Target, the molybdopterin synthase sulfur carrier subunit from Hyphomicrobiales: MKIIFFAKIREIIGKEEENIAFPENVRTVNDMLSFLKEYNKIYYNVFENYDFLIACDEELVDMDYNISKTKEIAIFPPVTGG

Starting antibody Fv: VH: QVQLQQSGPGLVKPSGTLSLTCAVSGASIADEAWDSWVRQSPGRGLEWIGGIYFGRITSYSPSLKSRVTMSVDQPKNQFSLHLTSVTAADTAVYYCARFENDGSYWGQGTLVTVSS VL: DIQLTQSPSSLSVSVGDRVTITCRASQAIKDNLAWYQQKPGKAPKLLLYAASTLGSGVPSRFSGSGSGTDFTLTISSLQPEDFATYYCQHIDKRVFFGGGTKVEIK

Modelled complex:
Amino acid sequence: MKIIFFAKIREIIGKEEENIAFPENVRTVNDMLSFLKEYNKIYYNVFENYDFLIACDEELVDMDYNISKTKEIAIFPPVTGG
Amino acid sequence: QVQLQQSGPGLVKPSGTLSLTCAVSGASIADEAWDSWVRQSPGRGLEWIGGIYFGRITSYSPSLKSRVTMSVDQPKNQFSLHLTSVTAADTAVYYCARFENDGSYWGQGTLVTVSS
Amino acid sequence: DIQLTQSPSSLSVSVGDRVTITCRASQAIKDNLAWYQQKPGKAPKLLLYAASTLGSGVPSRFSGSGSGTDFTLTISSLQPEDFATYYCQHIDKRVFFGGGTKVEIK
């Protein structure tokens, strides 16, 4: 799975992208977030302390979205408006 | 200065496709911003239609998602709206808008009338 | 999705009046709320973002407060150019607008 980071999230993580092989029991965005929190402390920090959005194959998705056929995930902060 | 300039026809036949284009100057469509379409009619107020983030990531209003597509022309620094199967209920002033963390920019608006 | 409920829907006021407009979110949104002013025939103009931060070039008679679900726009002393419709807005994965508050001359 290719994961791409944008804006403030990219700055905190310190890289533009990462390739991670998820176990078969990682099926939803929520599953992925839980896996990533245990995978690396920097992900734990990002997901616990910062606002973020998830896109799968260039479409914004909810946390229950099934990622089993997803090729690319993007993680980035929301625009605060105005 | 960031500026948004709209273009496209103001008259569309029922069951046709509404198509509008927004040209962005003074900033890149690939920036950290929501490049969006918003419409306004007397009975509906301001209604967000959809947006493109970083010139590539899309989100659409759930009520319009089945009829709406947005696209990017990166070389021209433009983004476009296509709304299919229009009815009189789609008659509105259409704006392109860019939402940033500390500012917003709006096109001039286009009155689109859906009429036989 | 988040629903933004503005009240009142309209106000009849006089120059010099203190004007208060409210916006309530259907769920907590921290301070992620913007206020817009729109005059007839014109695009909306940003007044405030992050609940209380003034947009560029916005007069100091405009102020905002609130966090969580309840937000307020205040005009401390209404000027003739302030007769307009005001909208609140929230952005997350989608963009939400309140229904608007029309401020008109008494």

The site comprised a hydrophobic patch (F6, L53, A55, L60, A74, F76), acidic residues (D51, E58, E59, D62, E72) and the C-terminal tail, P77 to G82. Binder residues are marked HC (heavy chain) or LC (light chain) and numbered sequentially along each chain; unmarked residues belong to the target. All structures and binding outcomes were computed, not measured.

## Step 1: HC 54

When F to P at HC position 54 was introduced into the starting design, predicted binding declined. The phenylalanine had rested against F6, A7 and F76, whereas proline reached only F6, suggesting that the aromatic ring provided useful coverage.

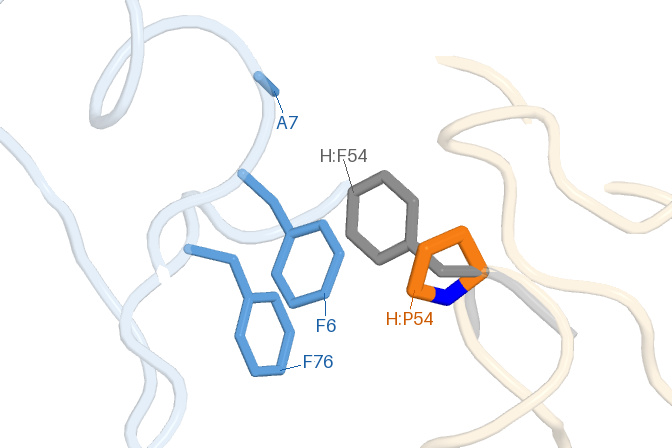
F to P at HC position 54, with the old side chain gray, the new one orange and target F6, A7 and F76 blue. Throughout, dashed lines are the polar contacts of just the one model drawn; the text goes by what most predictions agree on, which may be fewer bonds.

## Step 2: HC 54, 56 and 58

A variant with F to D at HC position 54, R to S at 56 and T to E at 58 was predicted to be far inferior to the current lead. HC D54 kept only F6, HC S56 lacked the arginine's salt bridges to E58 and E72, and HC E58 lost the backbone hydrogen bond to L60. Added negative charge near an acidic surface probably compounded these losses.

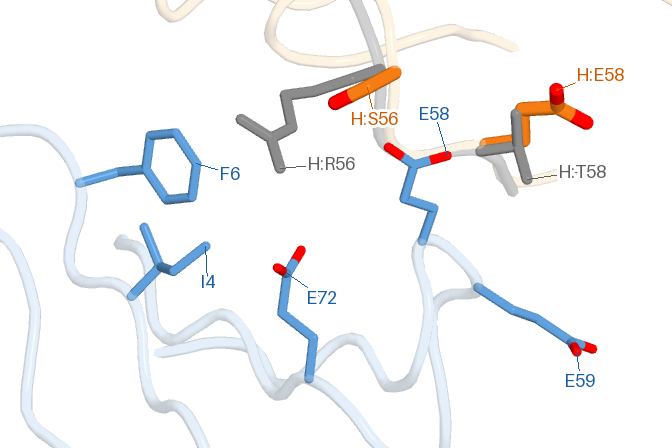
T to E at HC position 58 and R to S at 56, with target E58, E59 and E72.

## Step 3: HC 54 and 57, LC 92

Calculations indicated that combining F to I at HC position 54, I to H at HC 57 and D to F at LC 92 disfavored complex formation. HC H57 exchanged L60 for A74, and LC F92 settled against L53 and P78. HC I54, however, lost A7 and F76, as proline had, which may have outweighed the gains.

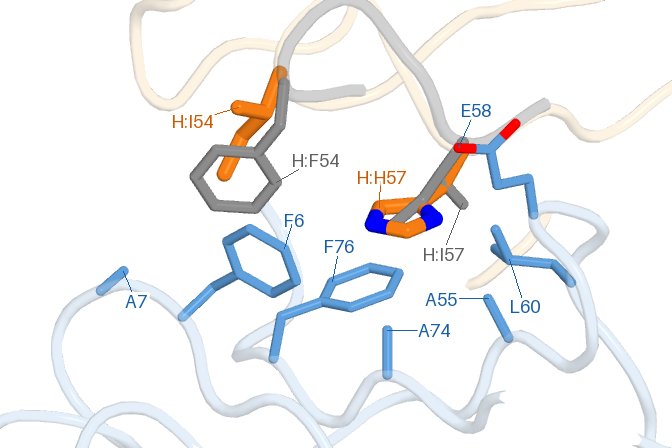
I to H at HC position 57 and F to I at 54, with target F6, A7 and F76.

## Step 4: HC 58

With T to P at HC position 58, modelled binding declined. Threonine had formed backbone hydrogen bonds with E58 and L60, which proline only grazed. Lacking an amide hydrogen, proline probably could not sustain this pairing.

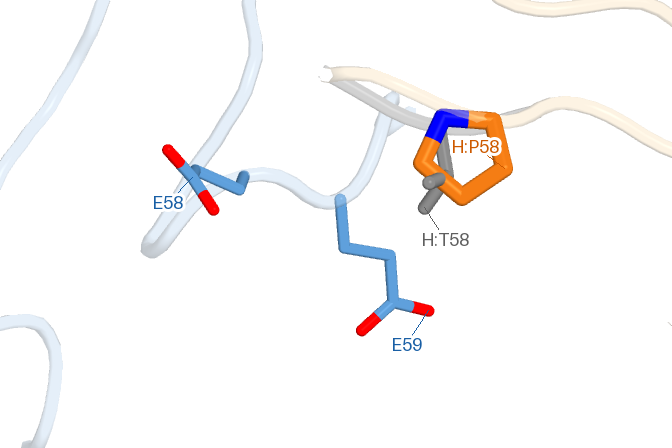
T to P at HC position 58, with target E58 and E59.

## Step 5: HC 53

The variant with Y to R at HC position 53 showed superior predicted binding and became the current lead. Arginine kept the hydrogen bond to the P77 backbone but gave up tyrosine's packing against F76 and V79, so local contacts did not explain the gain. New hydrogen bonds from LC N32 and LC A50 to G81, and from LC H90 to G82, may have contributed.

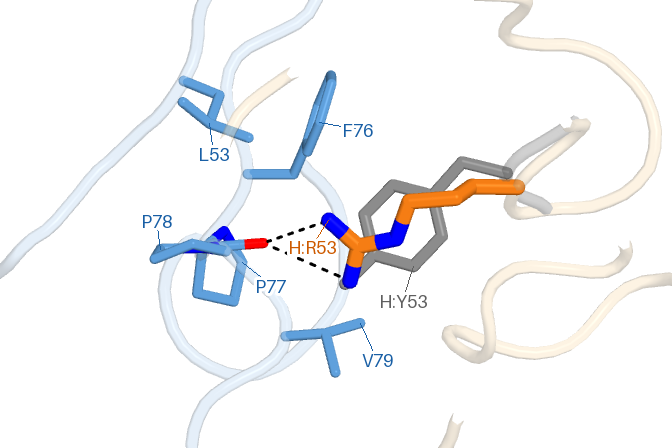
Y to R at HC position 53, with target F76, P77 and V79.

## Step 6: HC 57

Calculations indicated that I to F at HC position 57 favored complex formation, and the mutation was retained. Phenylalanine preserved contacts with F6, A55, E58 and F76 and traded L60 for A74, while HC R53 gained P78. The larger ring probably filled the hydrophobic patch more fully.

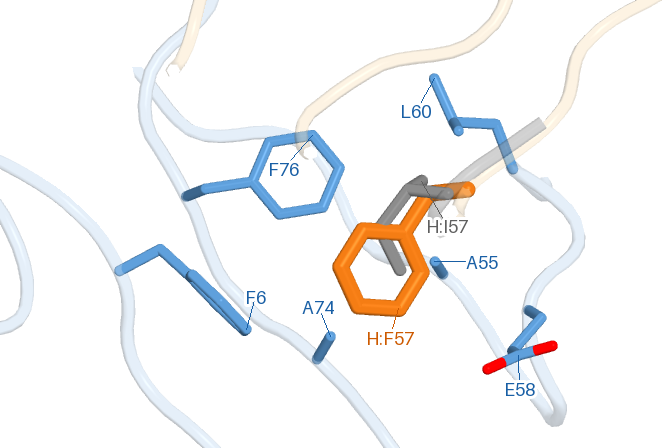
I to F at HC position 57, with target F6, A55, A74 and F76.

## Step 7: HC 57 and 100, LC 89

When F to K at HC position 57, E to I at HC 100 and Q to D at LC 89 were introduced, predicted binding fell sharply. Lysine formed a salt bridge with E58 but lost A55 and F76. The other mutated positions remained marginal to the interface, and LC H90 released G82. Placing a charge on the hydrophobic patch was a plausible cause, though not an isolated one.

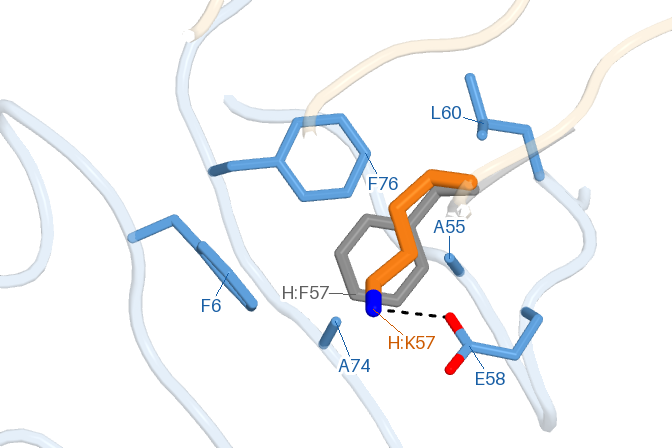
F to K at HC position 57, with target A55, E58 and F76.

## Step 8: HC 34 and 53, LC 92

A variant with W to F at HC position 34, R to Y at HC 53 and D to E at LC 92 was superior in computed binding and became the current lead. HC F34 largely withdrew from L60 and V79, where tryptophan had packed. The restored HC Y53 added L53, L60 and V79 to arginine's F76 and P78, and hydrogen-bonded to the backbone of V79 instead of P77. LC E92 stayed peripheral, while HC E100 gained backbone bonds to G81 and G82. The smaller HC F34 may have made room for tyrosine, but no mutation was tested separately in this setting.

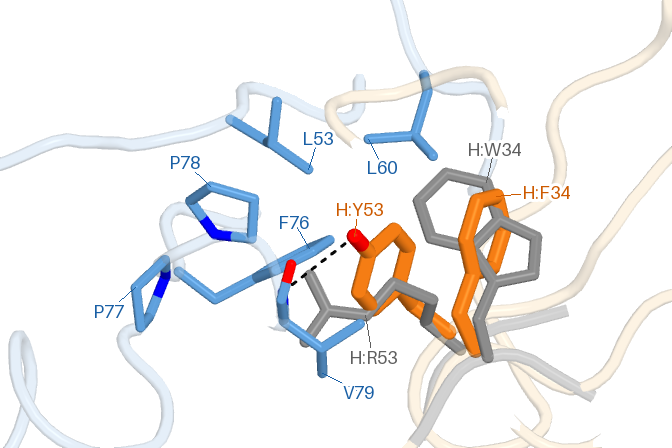
R to Y at HC position 53 and W to F at 34, with target L53, L60 and V79.

## Step 9: HC 99

In the calculations, F to Y at HC position 99 was neutral toward complex formation and was not kept. Tyrosine made closer contact with G81, but LC I91 lost V79, possibly an even exchange.

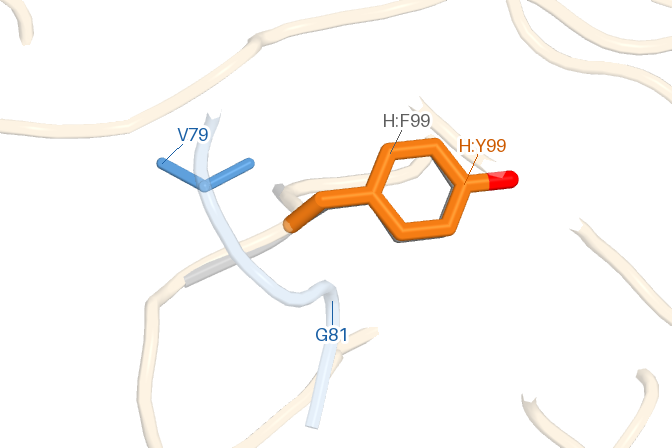
F to Y at HC position 99, with target V79 and G81.

## Step 10: HC 56

With R to I at HC position 56, predicted binding held steady, and the current lead stood. Isoleucine lay against E58 without arginine's salt bridges to E58 and E72, suggesting that these contributed little net benefit.

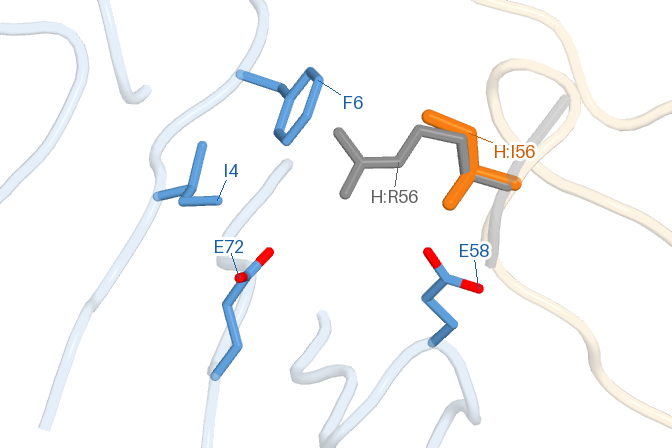
R to I at HC position 56, with target E58 and E72.

## Step 11: LC 93

The variant with K to L at LC position 93 was indistinguishable from the current lead in modelled binding and was set aside. Leucine kept L60 and V61 but lost L53 and the D62 salt bridge. LC R94 took over that bridge, perhaps compensating.

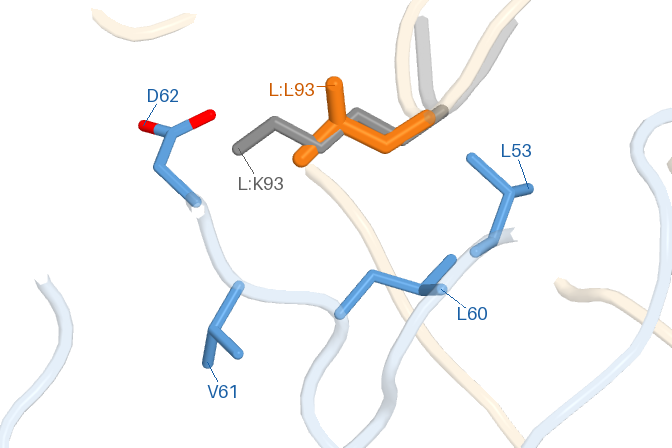
K to L at LC position 93, with target L60, V61 and D62.

## Step 12: HC 101 and 102, LC 32

Together, N to D at HC position 101, D to V at HC 102 and N to R at LC 32 were calculated to be neutral and were not retained. LC R32 gained a salt bridge with D51. Possibly offsetting this, HC D101 lost V79 while keeping its bonds to T80, and HC V102 lost the backbone bond to G82.

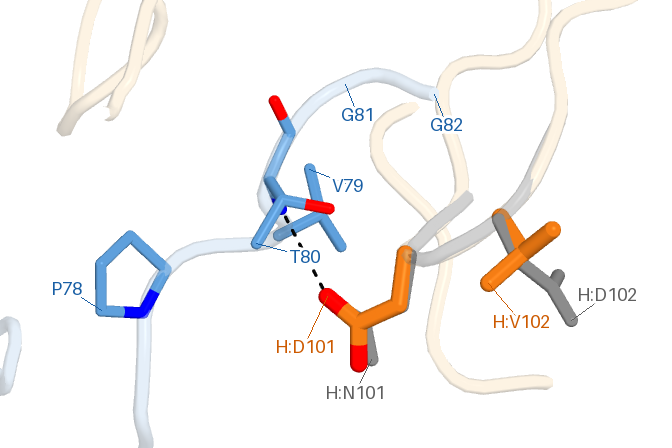
N to D at HC position 101 and D to V at 102, with target V79, T80 and G82.

## Step 13: HC 34, LC 32 and 92

When F to Q at HC position 34, N to H at LC 32 and E to W at LC 92 were introduced, predicted binding held steady, leaving the current lead in place. HC Q34, like phenylalanine, only brushed V79. LC H32 hydrogen-bonded to D51 and LC W92 covered D51, L53 and P78, but LC Y36 lost its bond to G81.

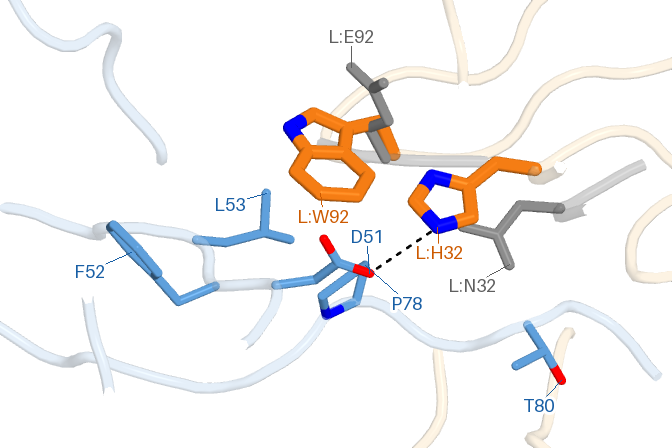
E to W at LC position 92 and N to H at 32, with target D51, L53 and P78.

## Step 14: HC 34, 53 and 102

A variant with F to Y at HC position 34, Y to L at 53 and D to E at 102 was inferior to the current lead in predicted binding. HC Y34 engaged V79, but HC L53 retained only F76 and HC E102 lost the bond to G82. Leucine probably could not span the surface that tyrosine had covered.

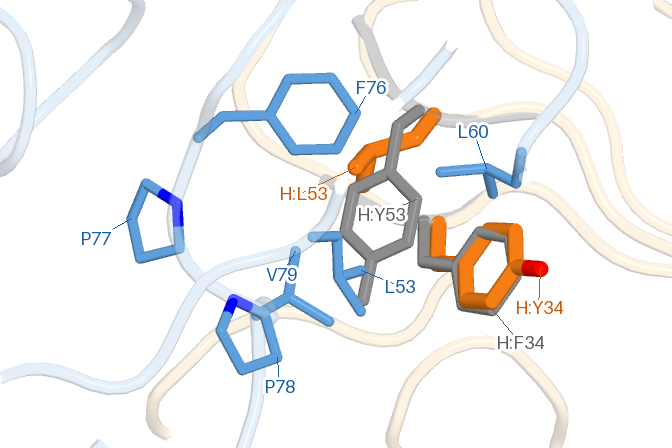
Y to L at HC position 53 and F to Y at 34, with target L60, F76 and V79.

## Step 15: HC 57

Calculations indicated that F to Y at HC position 57 was neutral, and phenylalanine stayed. Tyrosine met the same target residues, suggesting that the ring mattered and the hydroxyl was merely tolerated.

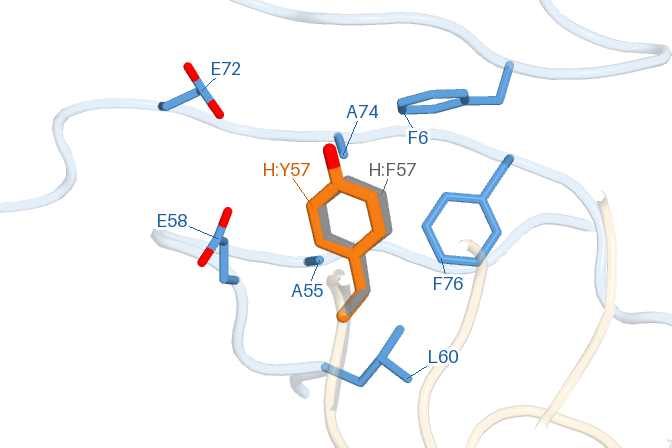
F to Y at HC position 57, with target F6, A55, A74 and F76.

## Step 16: LC 49

With Y to L at LC position 49, modelled binding held steady, and the mutation was dropped. This framework position lost most of its contact with G82, which therefore appeared dispensable.

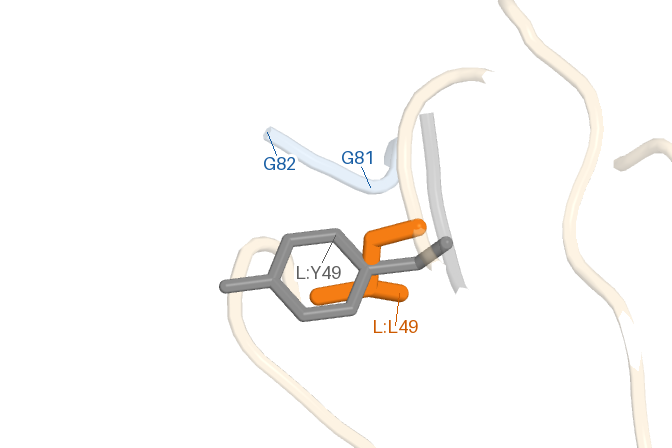
Y to L at LC position 49, with target G81 and G82.

## Step 17: HC 53, 58 and 99

A variant with Y to Q at HC position 53, T to S at 58 and F to L at 99 showed inferior computed binding. HC S58 preserved threonine's hydrogen bonds, and HC L99 remained marginal. HC Q53 kept only F76, the likeliest cause, although bonds along the tail also shifted.

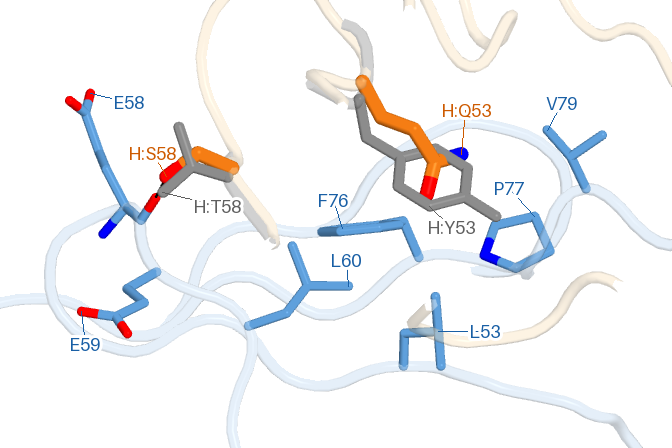
Y to Q at HC position 53 and T to S at 58, with target E58, L60, F76 and V79.

## Final design and target preferences

The best design was the lead from step 8: VH: QVQLQQSGPGLVKPSGTLSLTCAVSGASIADEAFDSWVRQSPGRGLEWIGGIYFGRFTSYSPSLKSRVTMSVDQPKNQFSLHLTSVTAADTAVYYCARFENDGSYWGQGTLVTVSS VL: DIQLTQSPSSLSVSVGDRVTITCRASQAIKDNLAWYQQKPGKAPKLLLYAASTLGSGVPSRFSGSGSGTDFTLTISSLQPEDFATYYCQHIEKRVFFGGGTKVEIK

It carried W to F at HC position 34, I to F at HC 57 and D to E at LC 92. Its predicted binding was far better than that of the starting design, and its interface was modelled with confidence.

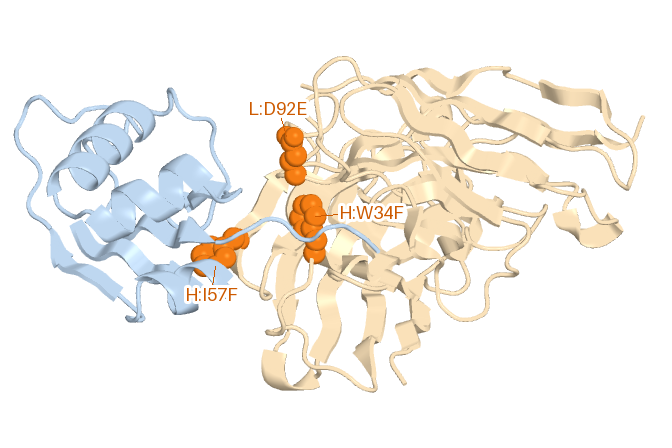
The final complex, with the target pale blue, the binder pale orange and side chains differing from the start as orange spheres.

The predictions favored an aromatic CDR-H2 over the hydrophobic patch: F at HC 54, F or Y at HC 57, and Y at HC 53 alongside the smaller HC F34, although R did better beside HC W34. They also favored a residue such as T at HC 58 that could pair with the backbone of E58 and L60. CDR-H3 held the tail mainly through backbone hydrogen bonds, while HC 56, LC 49 and LC 93 tolerated aliphatic replacements. The models argued against proline at HC 54 or 58 and, less directly, against other nonaromatic residues at HC 54, lysine at HC 57, L or Q at HC 53, and added acids in CDR-H2.